# Nanobody substitutions against a HicB family protein

The target is a HicB family protein from Desulfovibrionaceae.

Target sequence: MKYMALLNKEKHGFGVSFPDFPDCTTFGADEEEAVDMAHEALAMFVELQLESGMDLPEPMSKQDVLDLPGTGDKKIFGVEVSDDGTDFEAVELTLHRYLLERIEQYADKYGVAPADFLAVAAREAMRKDVFKE

Starting nanobody, numbered sequentially along the chain: QVQLQESGGGLVQAGGSLRLSCAASGSVDSIYYMGWYRQAPGKQRELVAVISVSARIMADSVKGRFTISRDNAKNTVYLQMDSLRPEDTAVYYCNARGELEGKEHYWGQGTQVTVSS

A model of the two together, with the target as the first chain:
Amino acid sequence: MKYMALLNKEKHGFGVSFPDFPDCTTFGADEEEAVDMAHEALAMFVELQLESGMDLPEPMSKQDVLDLPGTGDKKIFGVEVSDDGTDFEAVELTLHRYLLERIEQYADKYGVAPADFLAVAAREAMRKDVFKE
Amino acid sequence: QVQLQESGGGLVQAGGSLRLSCAASGSVDSIYYMGWYRQAPGKQRELVAVISVSARIMADSVKGRFTISRDNAKNTVYLQMDSLRPEDTAVYYCNARGELEGKEHYWGQGTQVTVSS
């Protein structure tokens, strides 16, 4: 399913809201992060809704969203989410043992799962464009 | 198994502030996200805020007044509640959700927040 999101420039970054889900708002430091947060926040919120036994609303069209008051200065984008709340995929990675040990130790030091650490690290590497010449 | 210990509730005047804390213990490496729900008398339990390592959700009714934060090293989440109103009166429950494969929900016993006019 695809729900429209609104991206709004704020003092210290970008806010994201979903007209179909008023209680689902999130934030990113820049547009790219805000879009990533929109995908993760919506997936998390849909899972919470379905677990509570609630039905998902029929998505508003882009035009329905454009017709809402206060949207003229905001960017609109679509966010894909599964209609059964399964937006996470398990993957297998092969890493050098020493690196994996360092990842696990670092993640443990800060009380996060290795997968969460890797997600944060990947976003930072992409933001910094670490492979740019 | 995850155990959740809530603290910080109480009685406060309208316009005041409270900070709720929820410390997680046990199998904390399996926690995907933690959050706060509330239930007022005669009403259904409603979401207040949720936080993962990467994302935050705030209910519209508390946006701008409440802030959720997480101290990963202490496996503790906080709900800073400012500009409290009588309609914020409820039992506040900490919730934790395990990683995808576990999908276990854990709940605290709840802490009462009462906002007098």

Every structure and binding outcome here is a computed prediction, and none has been measured.

## Candidate 1: Y32Q + Y33G

With Y32Q + Y33G, the modelled interaction gets weaker than that of the starting design, our baseline. These CDR1 tyrosines lie against hydrophobic target residues, Y32 against F88 and Y33 against M44. Removing both rings plausibly costs nonpolar contact, but the variant cannot be placed reliably, so the details are unknown.

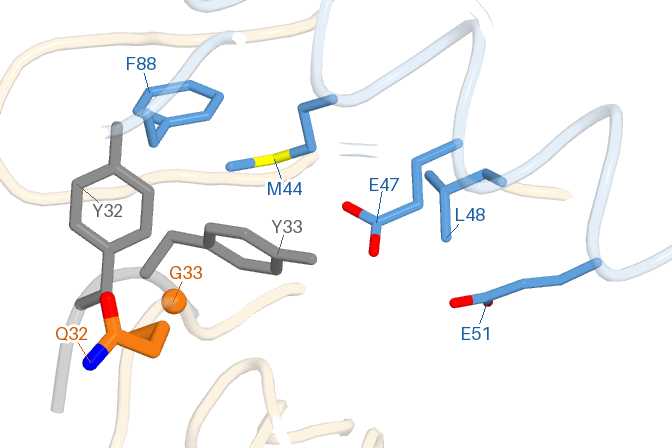
Y32Q + Y33G near target M44 and F88, with old side chains in gray, new ones in orange and target residues in blue. Here and below, any dashes link polar atoms that lie close in one sampled model; the text follows the consensus of the predictions, so the two can differ.

## Candidate 2: Y33I + V53E + S54W

Y33I + V53E + S54W makes the modelled interaction much weaker, and no dependable binding arrangement emerges. In the baseline, Y33 meets target M44, V53 rests against target D116, and S54 touches M37 while hydrogen-bonding to E40. A glutamate beside D116 could be repelled, and tryptophan may crowd the serine's site, though neither effect is isolated.

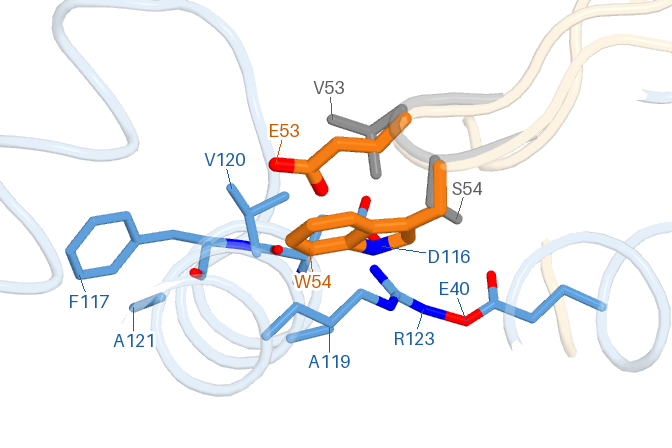
V53E + S54W laid onto the baseline pose, near target E40, D116 and R123.

## Candidate 3: Y32H + Y33R

The modelled interaction is essentially unchanged by Y32H + Y33R. Binder R33 keeps the contact with target M44, reaches L48 and forms salt bridges with E47 and E51. However, H32 gives up F88 and only grazes D116, while binder H105 stops resting against E51. The gains and losses may cancel, and the baseline stays.

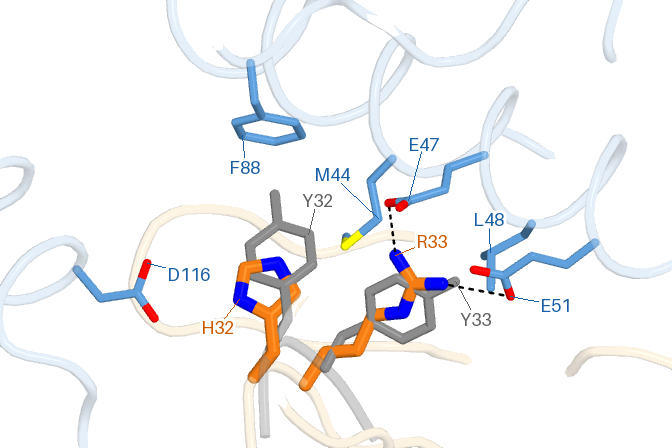
Y32H + Y33R near target M44, E47, E51 and F88.

## Candidate 4: Y33W + S54G + I57M

Combining Y33W + S54G + I57M weakens the modelled interaction and leaves the nanobody's position uncertain. Glycine removes the hydroxyl that bonded to target E40. The other substitutions reshape side chains on a hydrophobic helix face, where Y33 meets M44 and I57 sits among A41, M44 and F45. Any of these changes could be responsible.

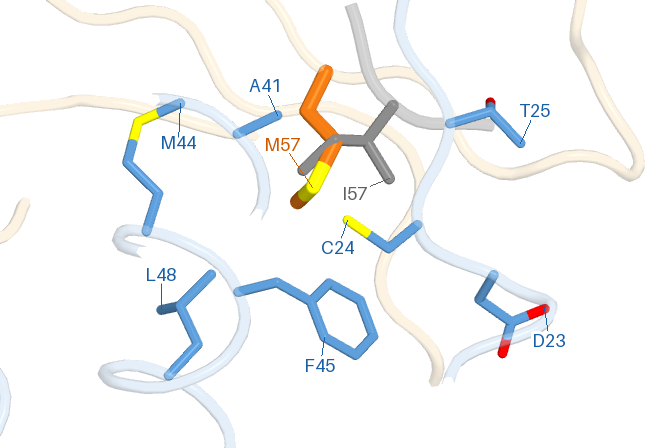
I57M near target A41, M44 and F45.

## Candidate 5: S52M

S52M leaves the modelled interaction about level. In CDR2, serine only brushes target M44, whereas the longer methionine lies against both E40 and M44. Binder I57 also gains target C24, while H105 no longer leans on E51. There seems to be room for a larger residue, but filling it brings no clear benefit, so S52 is retained.

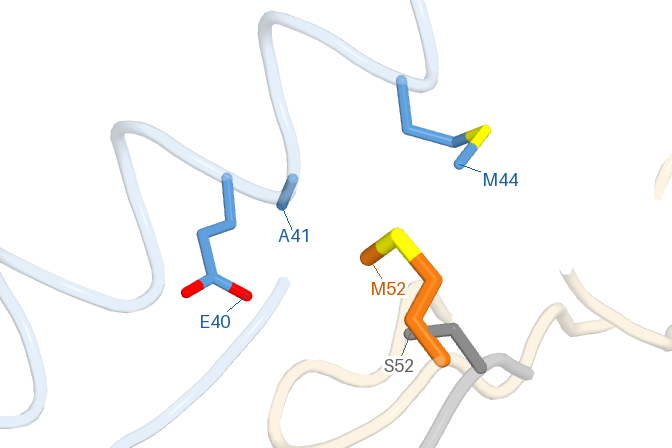
S52M beside target E40, A41 and M44.

## Candidate 6: S54T + A59S

With S54T + A59S, the modelled interaction gets much stronger, and this becomes the baseline. Binder T54 keeps the hydrogen bond to target E40 and trades the M37 contact for a backbone hydrogen bond with R123. S59 lightly touches D23, as alanine did, and also T25.

Nearby, binder R56 gains a hydrogen bond to the backbone of target F27 and contact with M37, while I57 reaches C24. Threonine's branched side chain may help settle CDR2 against the target, although the two substitutions cannot be credited separately.

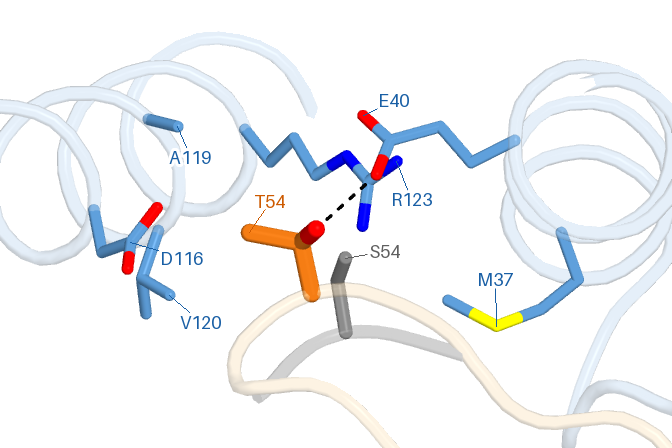
S54T near target M37, E40 and R123.

## Candidate 7: D29H + I57Y + R97D

The modelled interaction becomes far weaker with D29H + I57Y + R97D, and the complex has no trustworthy pose. Binder D29 only skimmed target G111 and A113, so the other changes are likelier causes. Tyrosine may be too large for I57's site among C24, A41, M44 and F45. In CDR3, R97D replaces salt bridges to target E47 and E51 with a potentially repulsive negative charge.

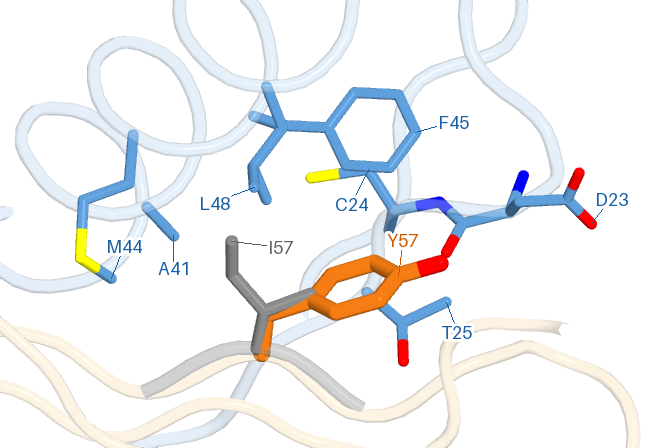
I57Y laid onto the baseline pose, near target C24, A41, M44 and F45.

## Candidate 8: D29P + T54S + A55G

D29P + T54S + A55G sharply weakens the modelled interaction. Binder P29 remains marginal, near target G111. S54 still bonds to E40 but loses the backbone bond with R123, and G55 only brushes the E40 that alanine rested against. Binder R56 also loses its F27 backbone bond and M37 contact, and V50 leaves M44. Trimming two neighbouring side chains may loosen CDR2 as a whole.

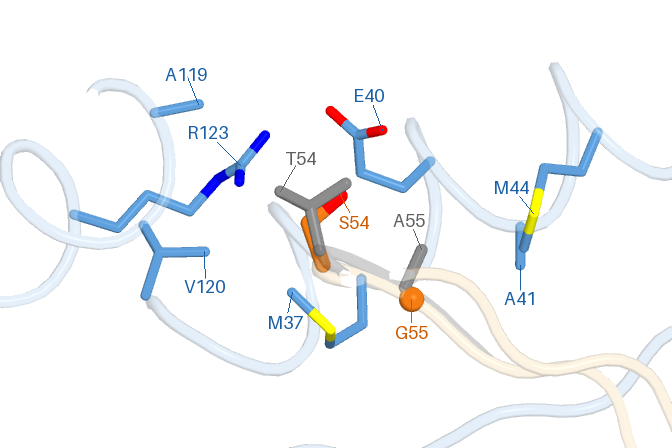
T54S + A55G near target M37, E40 and R123.

## Candidate 9: H105L

After H105L, the modelled interaction is about the same, and the baseline stands. This CDR3 histidine hydrogen-bonds to target E51, whereas leucine finds no lasting partner. Binder R97 also loses its salt bridge to E47, and N72 its contact with Y110. These contacts appear dispensable here, a reminder that a visible hydrogen bond need not contribute much.

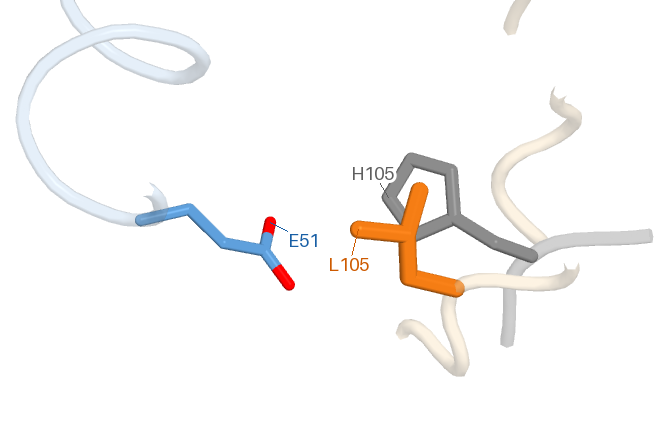
H105L beside target E51.

## Candidate 10: D29F + S59N + L100Y

For D29F + S59N + L100Y, the modelled interaction is much weaker. Binder F29 makes fuller contact with target D108 and G111, and N59 presses against D23, while position 100 has no stable contact before or after. Meanwhile, T54 loses its backbone bond with R123, and R56 its F27 backbone bond and M37 contact. The added contacts at the edges seemingly fail to compensate for a disturbed CDR2.

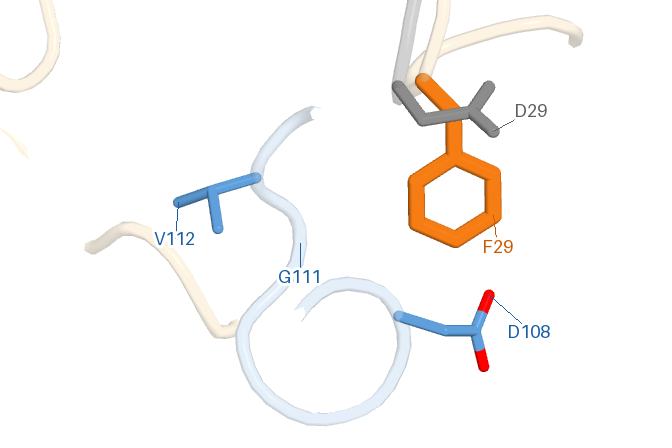
D29F near target D108, G111 and V112.

## Candidate 11: T54R + R56P + L100P

T54R + R56P + L100P also gives a far weaker modelled interaction. Binder R54 reaches target M37 and V120, but abandons threonine's hydrogen bonds and brings a positive charge close to R123. P56 preserves the backbone bond with T26 while losing arginine's contacts with F27 and M37 and its salt bridge to E33. Position 100 still has no steady partner, so the CDR2 changes are the likelier explanation.

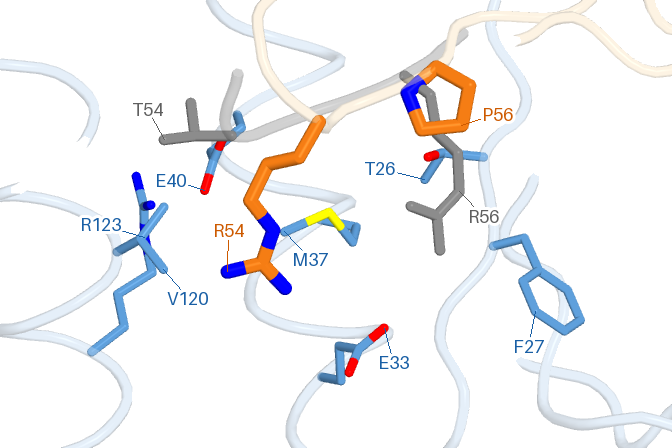
T54R + R56P near target F27, E33, E40 and R123.

## Candidate 12: Y32F + T54S

The modelled interaction gets weaker with Y32F + T54S. Binder F32 keeps target F88 but loses M44. Y33 gains a hydrogen bond to E47, while D29 sits near the like-charged D108. As in candidate 8, S54 holds E40 but loses R123, R56 loses its F27 backbone bond and M37 contact, and V50 leaves M44. That repetition suggests threonine's methyl group matters, though T54S never appears alone.

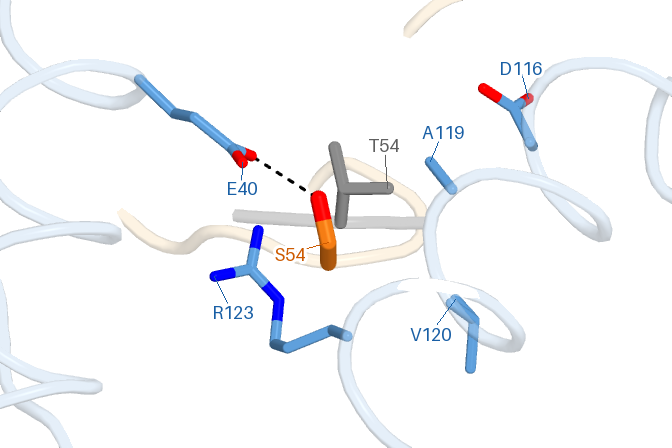
T54S near target E40, V120 and R123.

## Candidate 13: Y32R

Y32R makes the modelled interaction stronger and is carried forward as the baseline. Tyrosine lay against target M44 and F88, yet arginine has no persistent contact, so its own interactions do not explain the gain.

Elsewhere, binder Y33 gains a hydrogen bond to target E47, V50 meets L48, and framework A73 forms a backbone-to-backbone bond with Y110. The R56 contact with M37 and the N72 contact with Y110 disappear. A small shift in seating, or general attraction to this acidic surface, could be responsible.

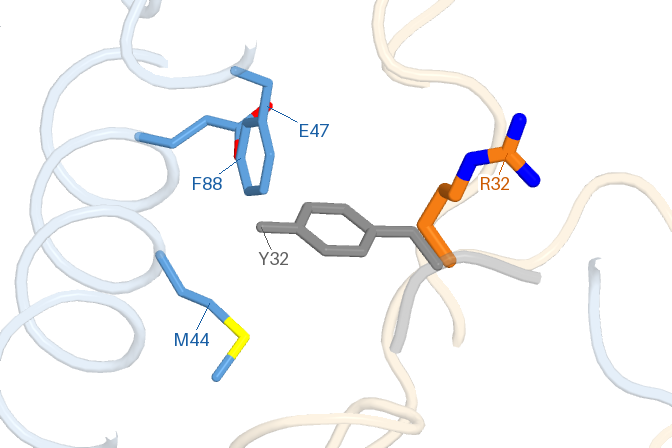
Y32R near target M44, E47 and F88.

## Candidate 14: V53R

With V53R alone, the modelled interaction gets much weaker. Binder V53 nestles against target V112 and D116. Arginine stays against D116 and hydrogen-bonds to the G111 backbone, but loses V112 and forms no salt bridge. This site probably suits a compact nonpolar side chain, despite the nearby acid.

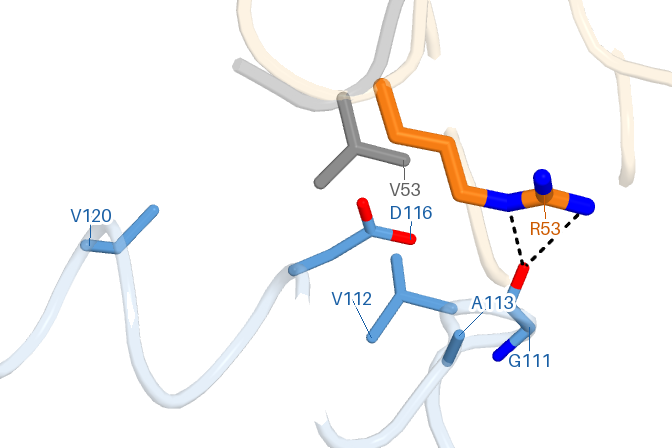
V53R among target G111, V112 and D116.

## Candidate 15: H105R

H105R weakens the modelled interaction. Histidine's hydrogen bond to target E51 gives way to a glancing contact, although binder R97 gains L48. Since leucine lost the same bond without penalty in an earlier baseline, that loss is an incomplete explanation. Arginine's length or charge may be awkward here.

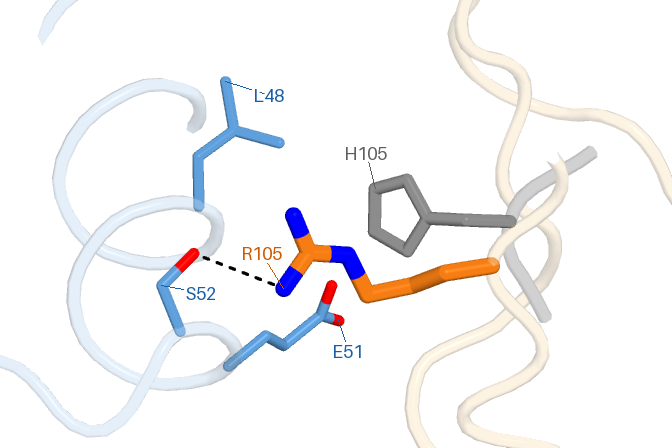
H105R near target L48, E51 and S52.

## Candidate 16: S59T

The modelled interaction weakens greatly with S59T. In the current baseline, binder S59 hydrogen-bonds to D23 in a target loop, whereas threonine touches D23 without that bond. Its extra methyl group may keep the hydroxyl from lining up, showing how much a conservative substitution can matter.

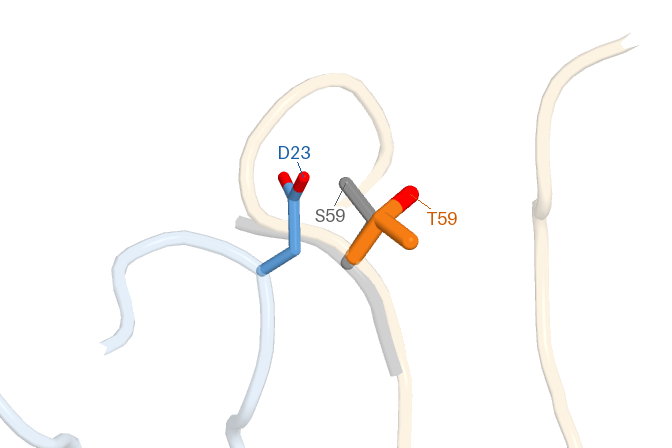
S59T beside target D23.

## Candidate 17: Y33I + R56W + R97Y

Y33I + R56W + R97Y strengthens the modelled interaction and becomes the baseline. Binder I33 retains target M44 and L48 but gives up E47. W56 keeps the backbone bond with T26 and covers T26, F27 and M37, sacrificing arginine's E33 salt bridge and F27 backbone bond. Y97 replaces salt bridges with a hydrogen bond to E47 and close contact along E47, L48 and E51.

Binder R32 now forms a salt bridge with E47 and A55 reaches M37, while H105 loses its bond to E51. Broader nonpolar coverage plausibly outweighs the lost polar contacts, but no substitution is isolated. Y33I was also in candidate 2, so its companions probably caused that decline.

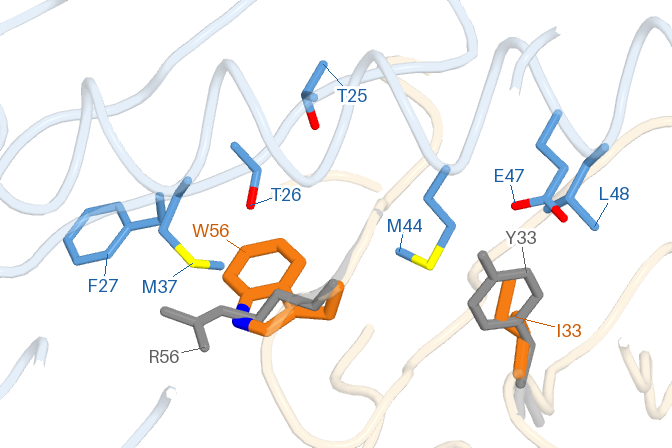
Y33I + R56W near target T26, F27, M37, M44 and L48.

## What the target wants from a binder

Candidate 17 is the best design overall, carrying Y32R + Y33I + S54T + R56W + A59S + R97Y. Its modelled interaction is much stronger than the starting design's, and its interface is confidently predicted.

Final sequence: QVQLQESGGGLVQAGGSLRLSCAASGSVDSIRIMGWYRQAPGKQRELVAVISVTAWIMSDSVKGRFTISRDNAKNTVYLQMDSLRPEDTAVYYCNAYGELEGKEHYWGQGTQVTVSS

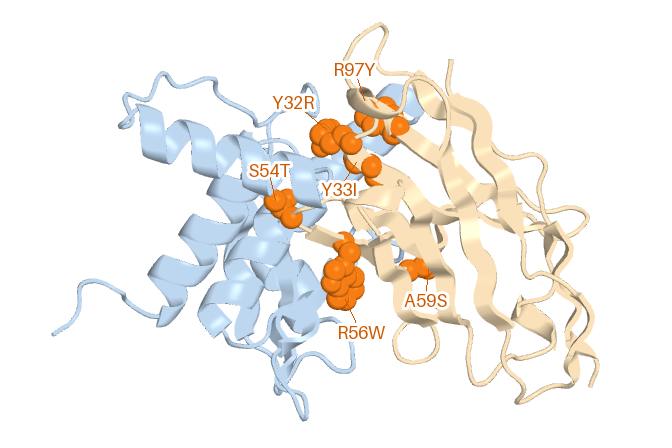
The whole final complex, with the target in pale blue, the binder in pale orange and side chains that differ from the start as orange spheres.

The predictions favor nonpolar coverage of the target helix bearing M37, A41, M44, F45 and L48. Binder I33, L47, V50 and I57 supply aliphatic side chains, and W56 bridges from M37 to the strand at T26 and F27. Backbone hydrogen bonds from binder W56, M58 and D60 follow target T26, T25 and P22, with framework A73 bonding to Y110.

Around this core, the models prefer small, precisely fitted residues: threonine at binder 54 for target E40 and R123, serine at 59 for D23, and valine at 53 for V112 and D116. The acidic patch at E47 and E51 is served by binder R32 and the ring and hydroxyl of Y97.

The predictions argue against arginine at binder 53 or 105 and threonine at 59, each tested alone. Evidence from combined substitutions also cautions against acids at 53 or 97, bulky residues at 54 or 57, proline at 56, and shrinking 54 or 55. Even on this acidic target, added positive charge is favored only where it fits.